How does a helical binder grip a surface built largely from strands, where aromatic rings sit among amides and carboxylates? It has to cover the greasy parts without leaving polar groups stranded away from water. That is our problem with glucosamine--fructose-6-phosphate aminotransferase from Pseudomonadota.

Here is the target: MLPLKQSLQDWQTEAFESSLKAELLALDPALLPLQKGVSCGGYVDGTNMQMTLLSTAATADRITAKVGVFFNEIIAGCSCGDDPMSEPAYCELCVLIDKQTGMASFSLC

And here is our starting minibinder, 90 residues long: NALLEEIIEILADIAEPVARRLRFDRRLVRSPRAFIRRLLRRRRIRRLLRRLVAIFAGLSERERREFTRKKLETFLEFIFGNVERRARRQ

Every structure and outcome here is a computed prediction, not a measurement. Each round is compared with the best design so far, the parent sequence.

Consider first L52M, I55M and F78Q, which together are predicted to worsen binding greatly. In the parent sequence, L52 and I55 of helix 3 lie against target Y90, while F78 of helix 4 nestles among target Q50, F70, F71, N72 and P88. The variant cannot be placed reliably on the target. We may suspect the lost ring, but this round cannot separate the changes.

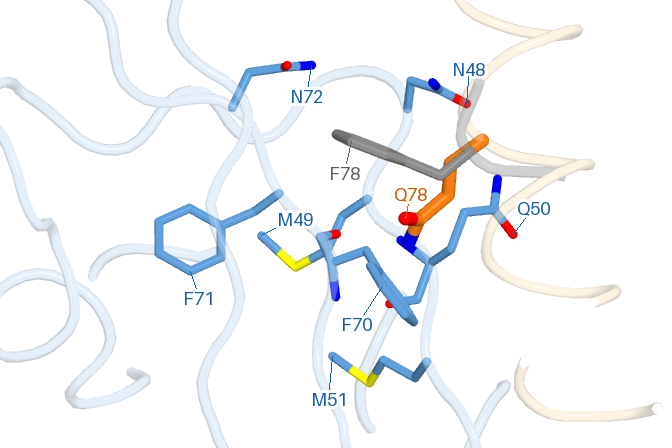
F78Q laid onto the earlier pose, old side chain gray and new orange, with target residues including Q50, F70 and F71 in blue. Only one of the repeated predictions is pictured each time, with dashes for its possible hydrogen bonds; the discussion ignores those that don't recur across predictions.

As a result of F75I, predicted affinity decreases. Both side chains reach from helix 4 to target F70, although binder L48 loses touch with target A89. A flat ring probably fills this space better than a smaller, branched chain.

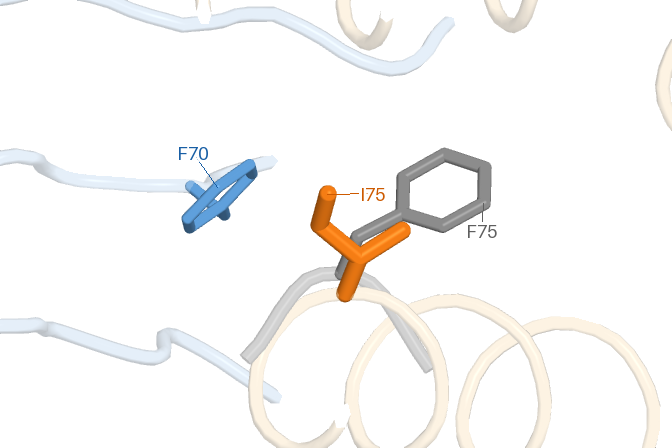
F75I beside target F70.

The next change is F78N, and the modelled hold on the target is far looser. No trustworthy pose remains, and this time position 78 alone is responsible. A small polar amide presumably cannot replace a ring against target F70, F71 and P88, which may also explain the glutamine variant.

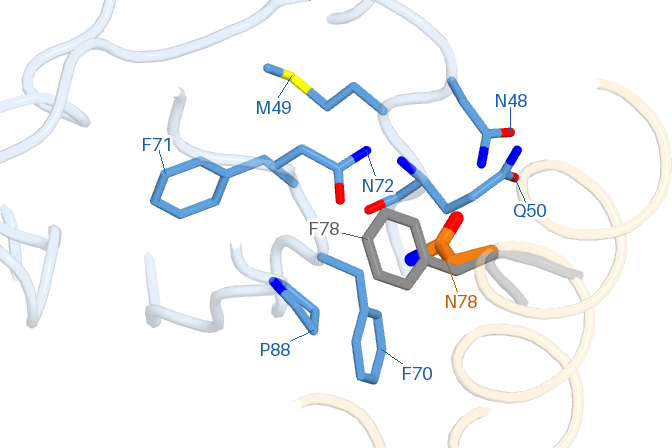
F78N laid onto the earlier pose, among target N48, F70, F71 and P88.

Consider T74Y with E77L, which is expected to weaken binding sharply. On helix 4, the tyrosine keeps threonine's contacts with target T52 and F70, trades Q50 for M51, and hydrogen-bonds to K21. Binder position 77 only grazes the target either way. These contacts do not explain so large a loss.

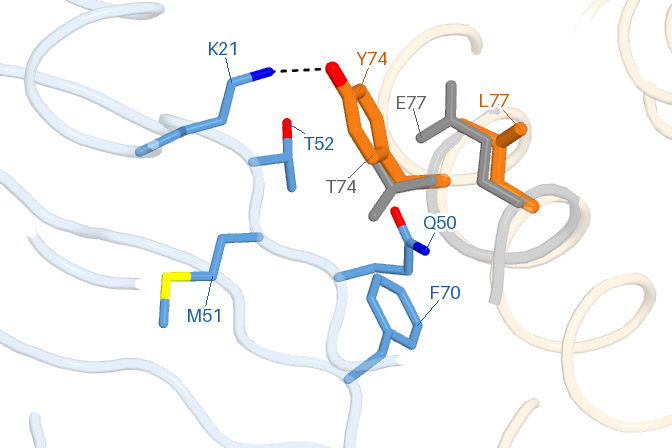
T74Y and E77L with target K21, Q50, T52 and F70.

With K71T, computed affinity increases. The helix 4 lysine lies against target L54 and Y90 and forms a salt bridge with E92; threonine gives these up and meets target F70. Perhaps a compact, neutral residue costs less to bury here than a charged one. We carry K71T forward.

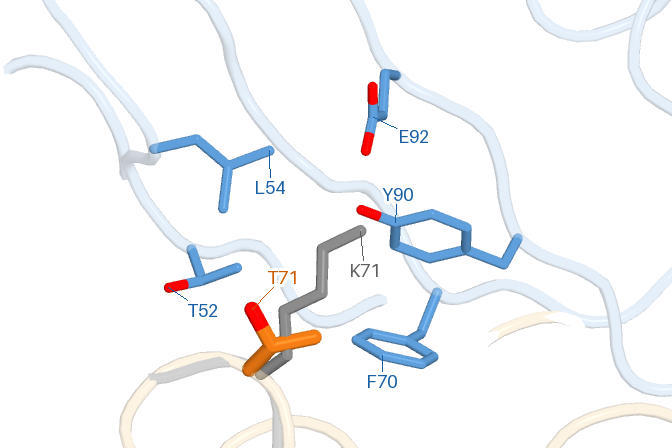
K71T among target L54, F70, Y90 and E92.

Now the change is F75T, and the predicted hold is looser. Threonine still touches target F70, as isoleucine does. Since both the polar and the greasy replacement fall short, phenylalanine's size and shape seem to matter.

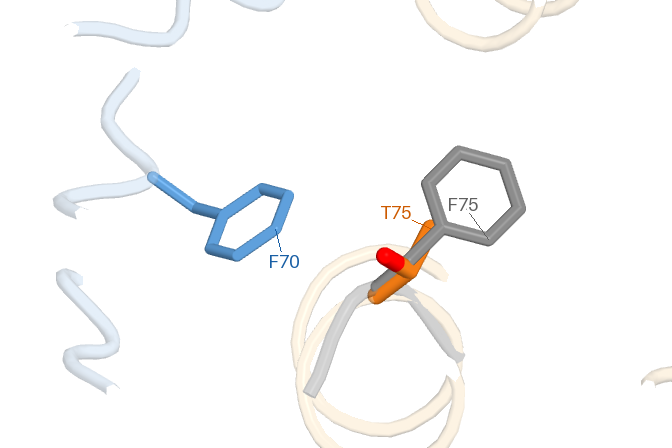
F75T next to target F70.

Consider L40A, R44K and E77S, which together improve predicted binding. Position 40, on helix 2, has no lasting target contact. On helix 3, R44 touches target C80, E87 and P88, whereas lysine lies against C40 and E87. The salt bridge to target E87 passes from binder R44 to R42, in a loop. Binder S77 merely brushes target Q50. No single change can take the credit, and all three enter the parent sequence.

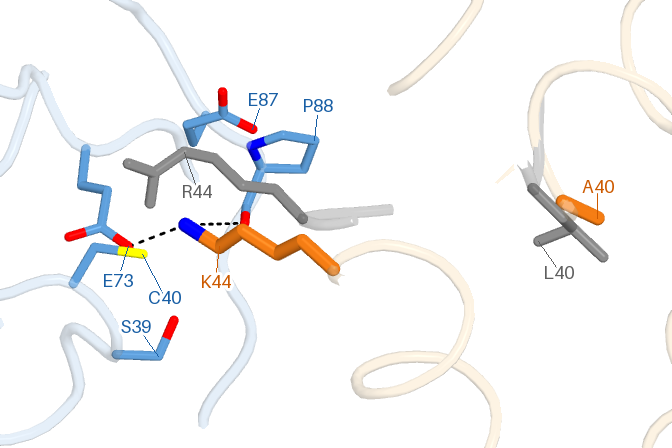
R44K and L40A, with the old binder laid onto the new pose, and target C40, E87 and P88.

As a result of K44F and G81S, modelled affinity decreases. The phenylalanine moves onto target P88, A89 and Y90, and the helix 4 serine hydrogen-bonds to target N48, which glycine hardly reaches. But binder R42 loses its salt bridge, L52 leaves target Y90, and F78 loses its backbone hydrogen bond to target N48. The new contacts may cost more than they return.

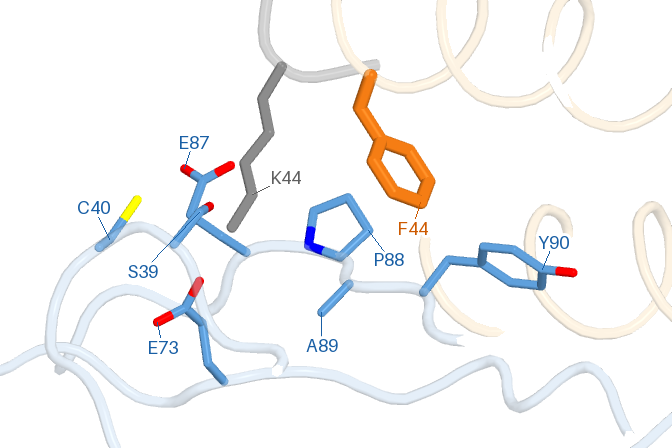
K44F with target E87, P88, A89 and Y90.

The changes this round are I45N and S77F, and the expected grip is looser. Binder I45 rests on target P88, while asparagine finds no steady partner; the new ring at 77 only skims target N48 and Q50. Binder R43 also replaces R42 in pairing with target E87. Losing nonpolar contact with the proline is a plausible cause, though not an isolated one.

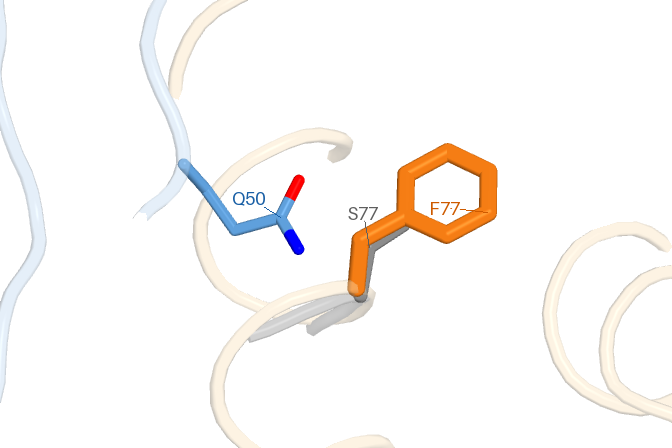
S77F near target Q50.

Consider I14R with K44R, which is predicted to improve binding. Position 14, on helix 1, has no steady target contact before or after. The restored R44 keeps target E87 and leaves C40. Elsewhere, binder K70 and S77 gain backbone hydrogen bonds to target T52 and Q50, while binder I55 leaves target Y90 and E92. That suggests a shift in seating, which either change could cause. Both join the parent sequence.

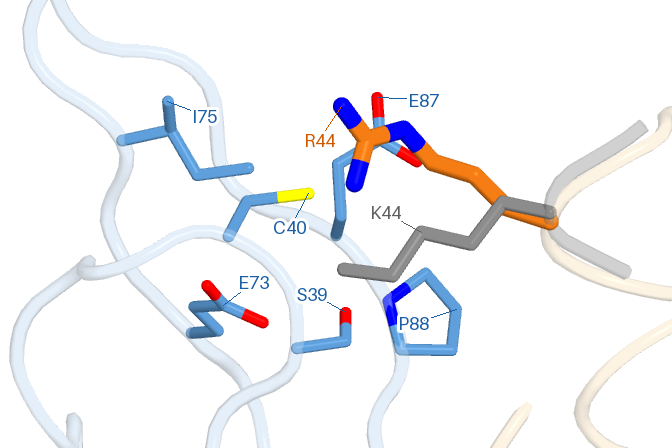
K44R with target C40, E73, E87 and P88.

After S77E and R89H, computed affinity holds about level. Glutamate loses serine's backbone hydrogen bond to target Q50, histidine loses arginine's faint contact with target T47, and binder R42 parts from target E87. Those contacts appear dispensable here. The parent sequence stays.

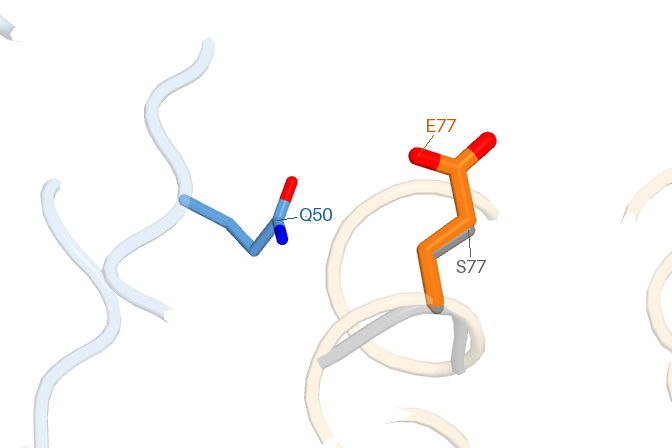
S77E beside target Q50.

Next come I55L and R85K, and the modelled hold is neither tighter nor looser. Leucine keeps target L54 and adds E92. The helix 4 lysine keeps target T47, adding a hydrogen bond to it and a salt bridge to D45. Competition from water may offset those polar gains, and we keep neither change.

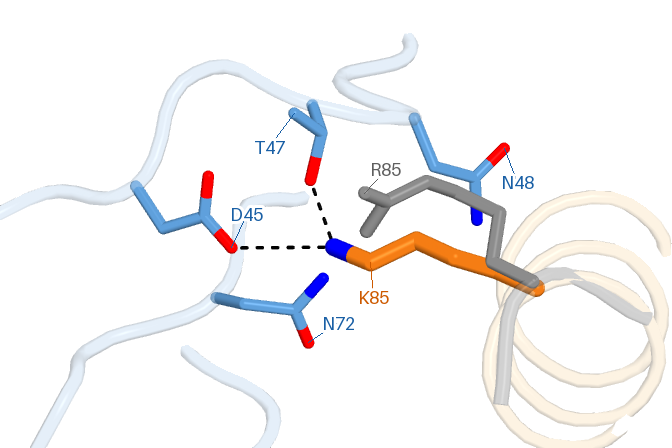
R85K with target D45, T47, N48 and N72.

Consider L48I, which is expected to leave binding much as it is. Both isomers reach from helix 3 to target P88, A89 and Y90, so this patch seems to accept either branching pattern. Leucine stays.

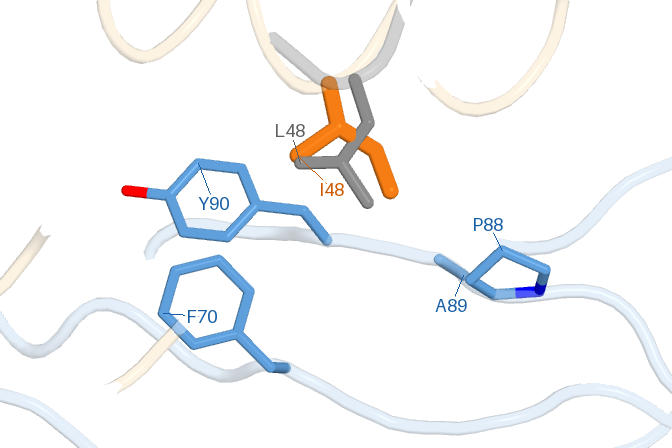
L48I against target P88, A89 and Y90.

With R86T, predicted affinity holds. The helix 4 arginine scarcely reaches target S86, and threonine has no consistent contact, so there is probably little to lose. We retain arginine.

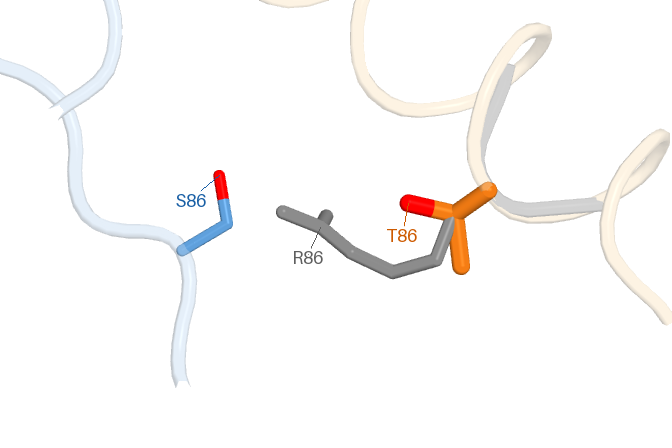
R86T and target S86.

The change is now T74R, and the computed grip is about the same. Arginine keeps target F70 and trades T52 for Q50, where it hydrogen-bonds, but it also approaches the positive charge of target K21. These effects may cancel, and length alone seems no obstacle at this position. Threonine remains.

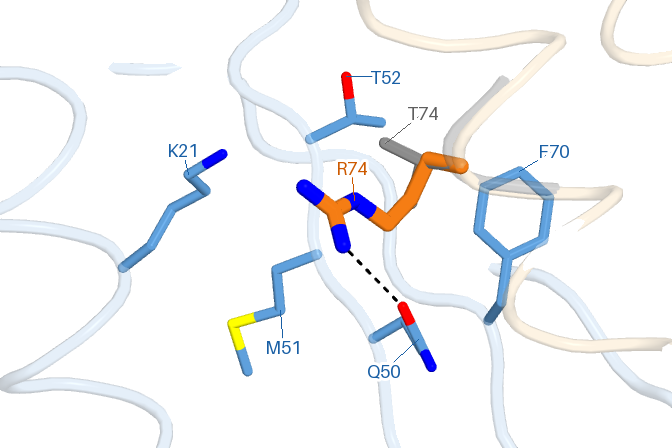
T74R among target K21, Q50, T52 and F70.

Consider R47T, which leaves modelled binding essentially alone. In this parent sequence, the helix 3 arginine only grazes target S39 and C40, and threonine makes no steady contact. So marginal a contact presumably contributes little, and the change is not kept.

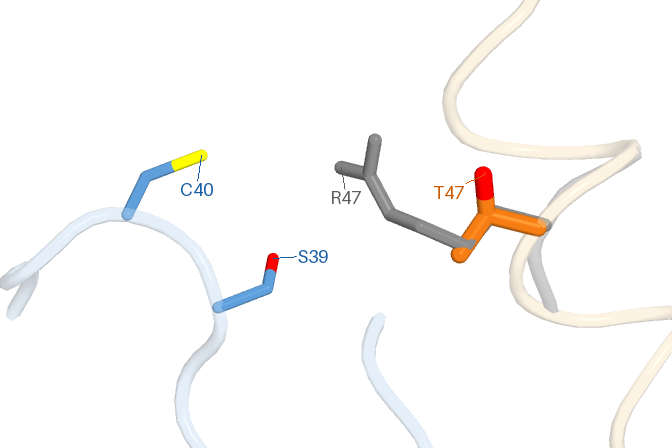
R47T with target S39 and C40.

The best design overall comes from round ten and carries I14R, L40A, K71T and E77S, with position 44 back at arginine. It is predicted to bind far better than the start, with a confidently modelled interface.

Here is its sequence: NALLEEIIEILADRAEPVARRLRFDRRLVRSPRAFIRRLARRRRIRRLLRRLVAIFAGLSERERREFTRKTLETFLSFIFGNVERRARRQ

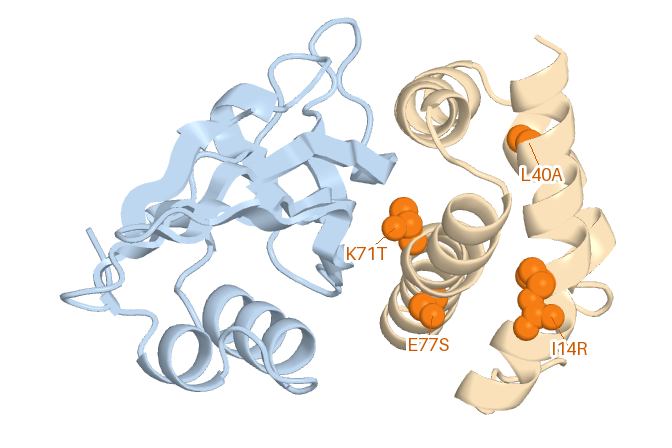
The whole final complex, target pale blue and binder pale orange, with side chains that differ from the start as orange spheres.

So what does this target want? The predictions favor a nonpolar core over target F70, P88 and Y90. On binder helix 4, that means phenylalanine at 78 above all, and at 75 too. Helix 3 supplies I45, L48 and L52, with I55 against target L54, and isoleucine serves about as well at 48.

Beside that core, the predictions favor compact threonine over lysine at binder position 71, and accept threonine or arginine at 74. Around the rim, binder K70 and R42 pair with target E17 and E87, and binder N82 hydrogen-bonds to target N48 and N72, although an extra salt bridge need not improve predicted binding.

What they disfavor is a polar amide at binder position 78 or a smaller, branched residue at 75. More tentatively, since these changes come in combinations, they discourage asparagine at 45 and new aromatic rings at 44, 74 or 77.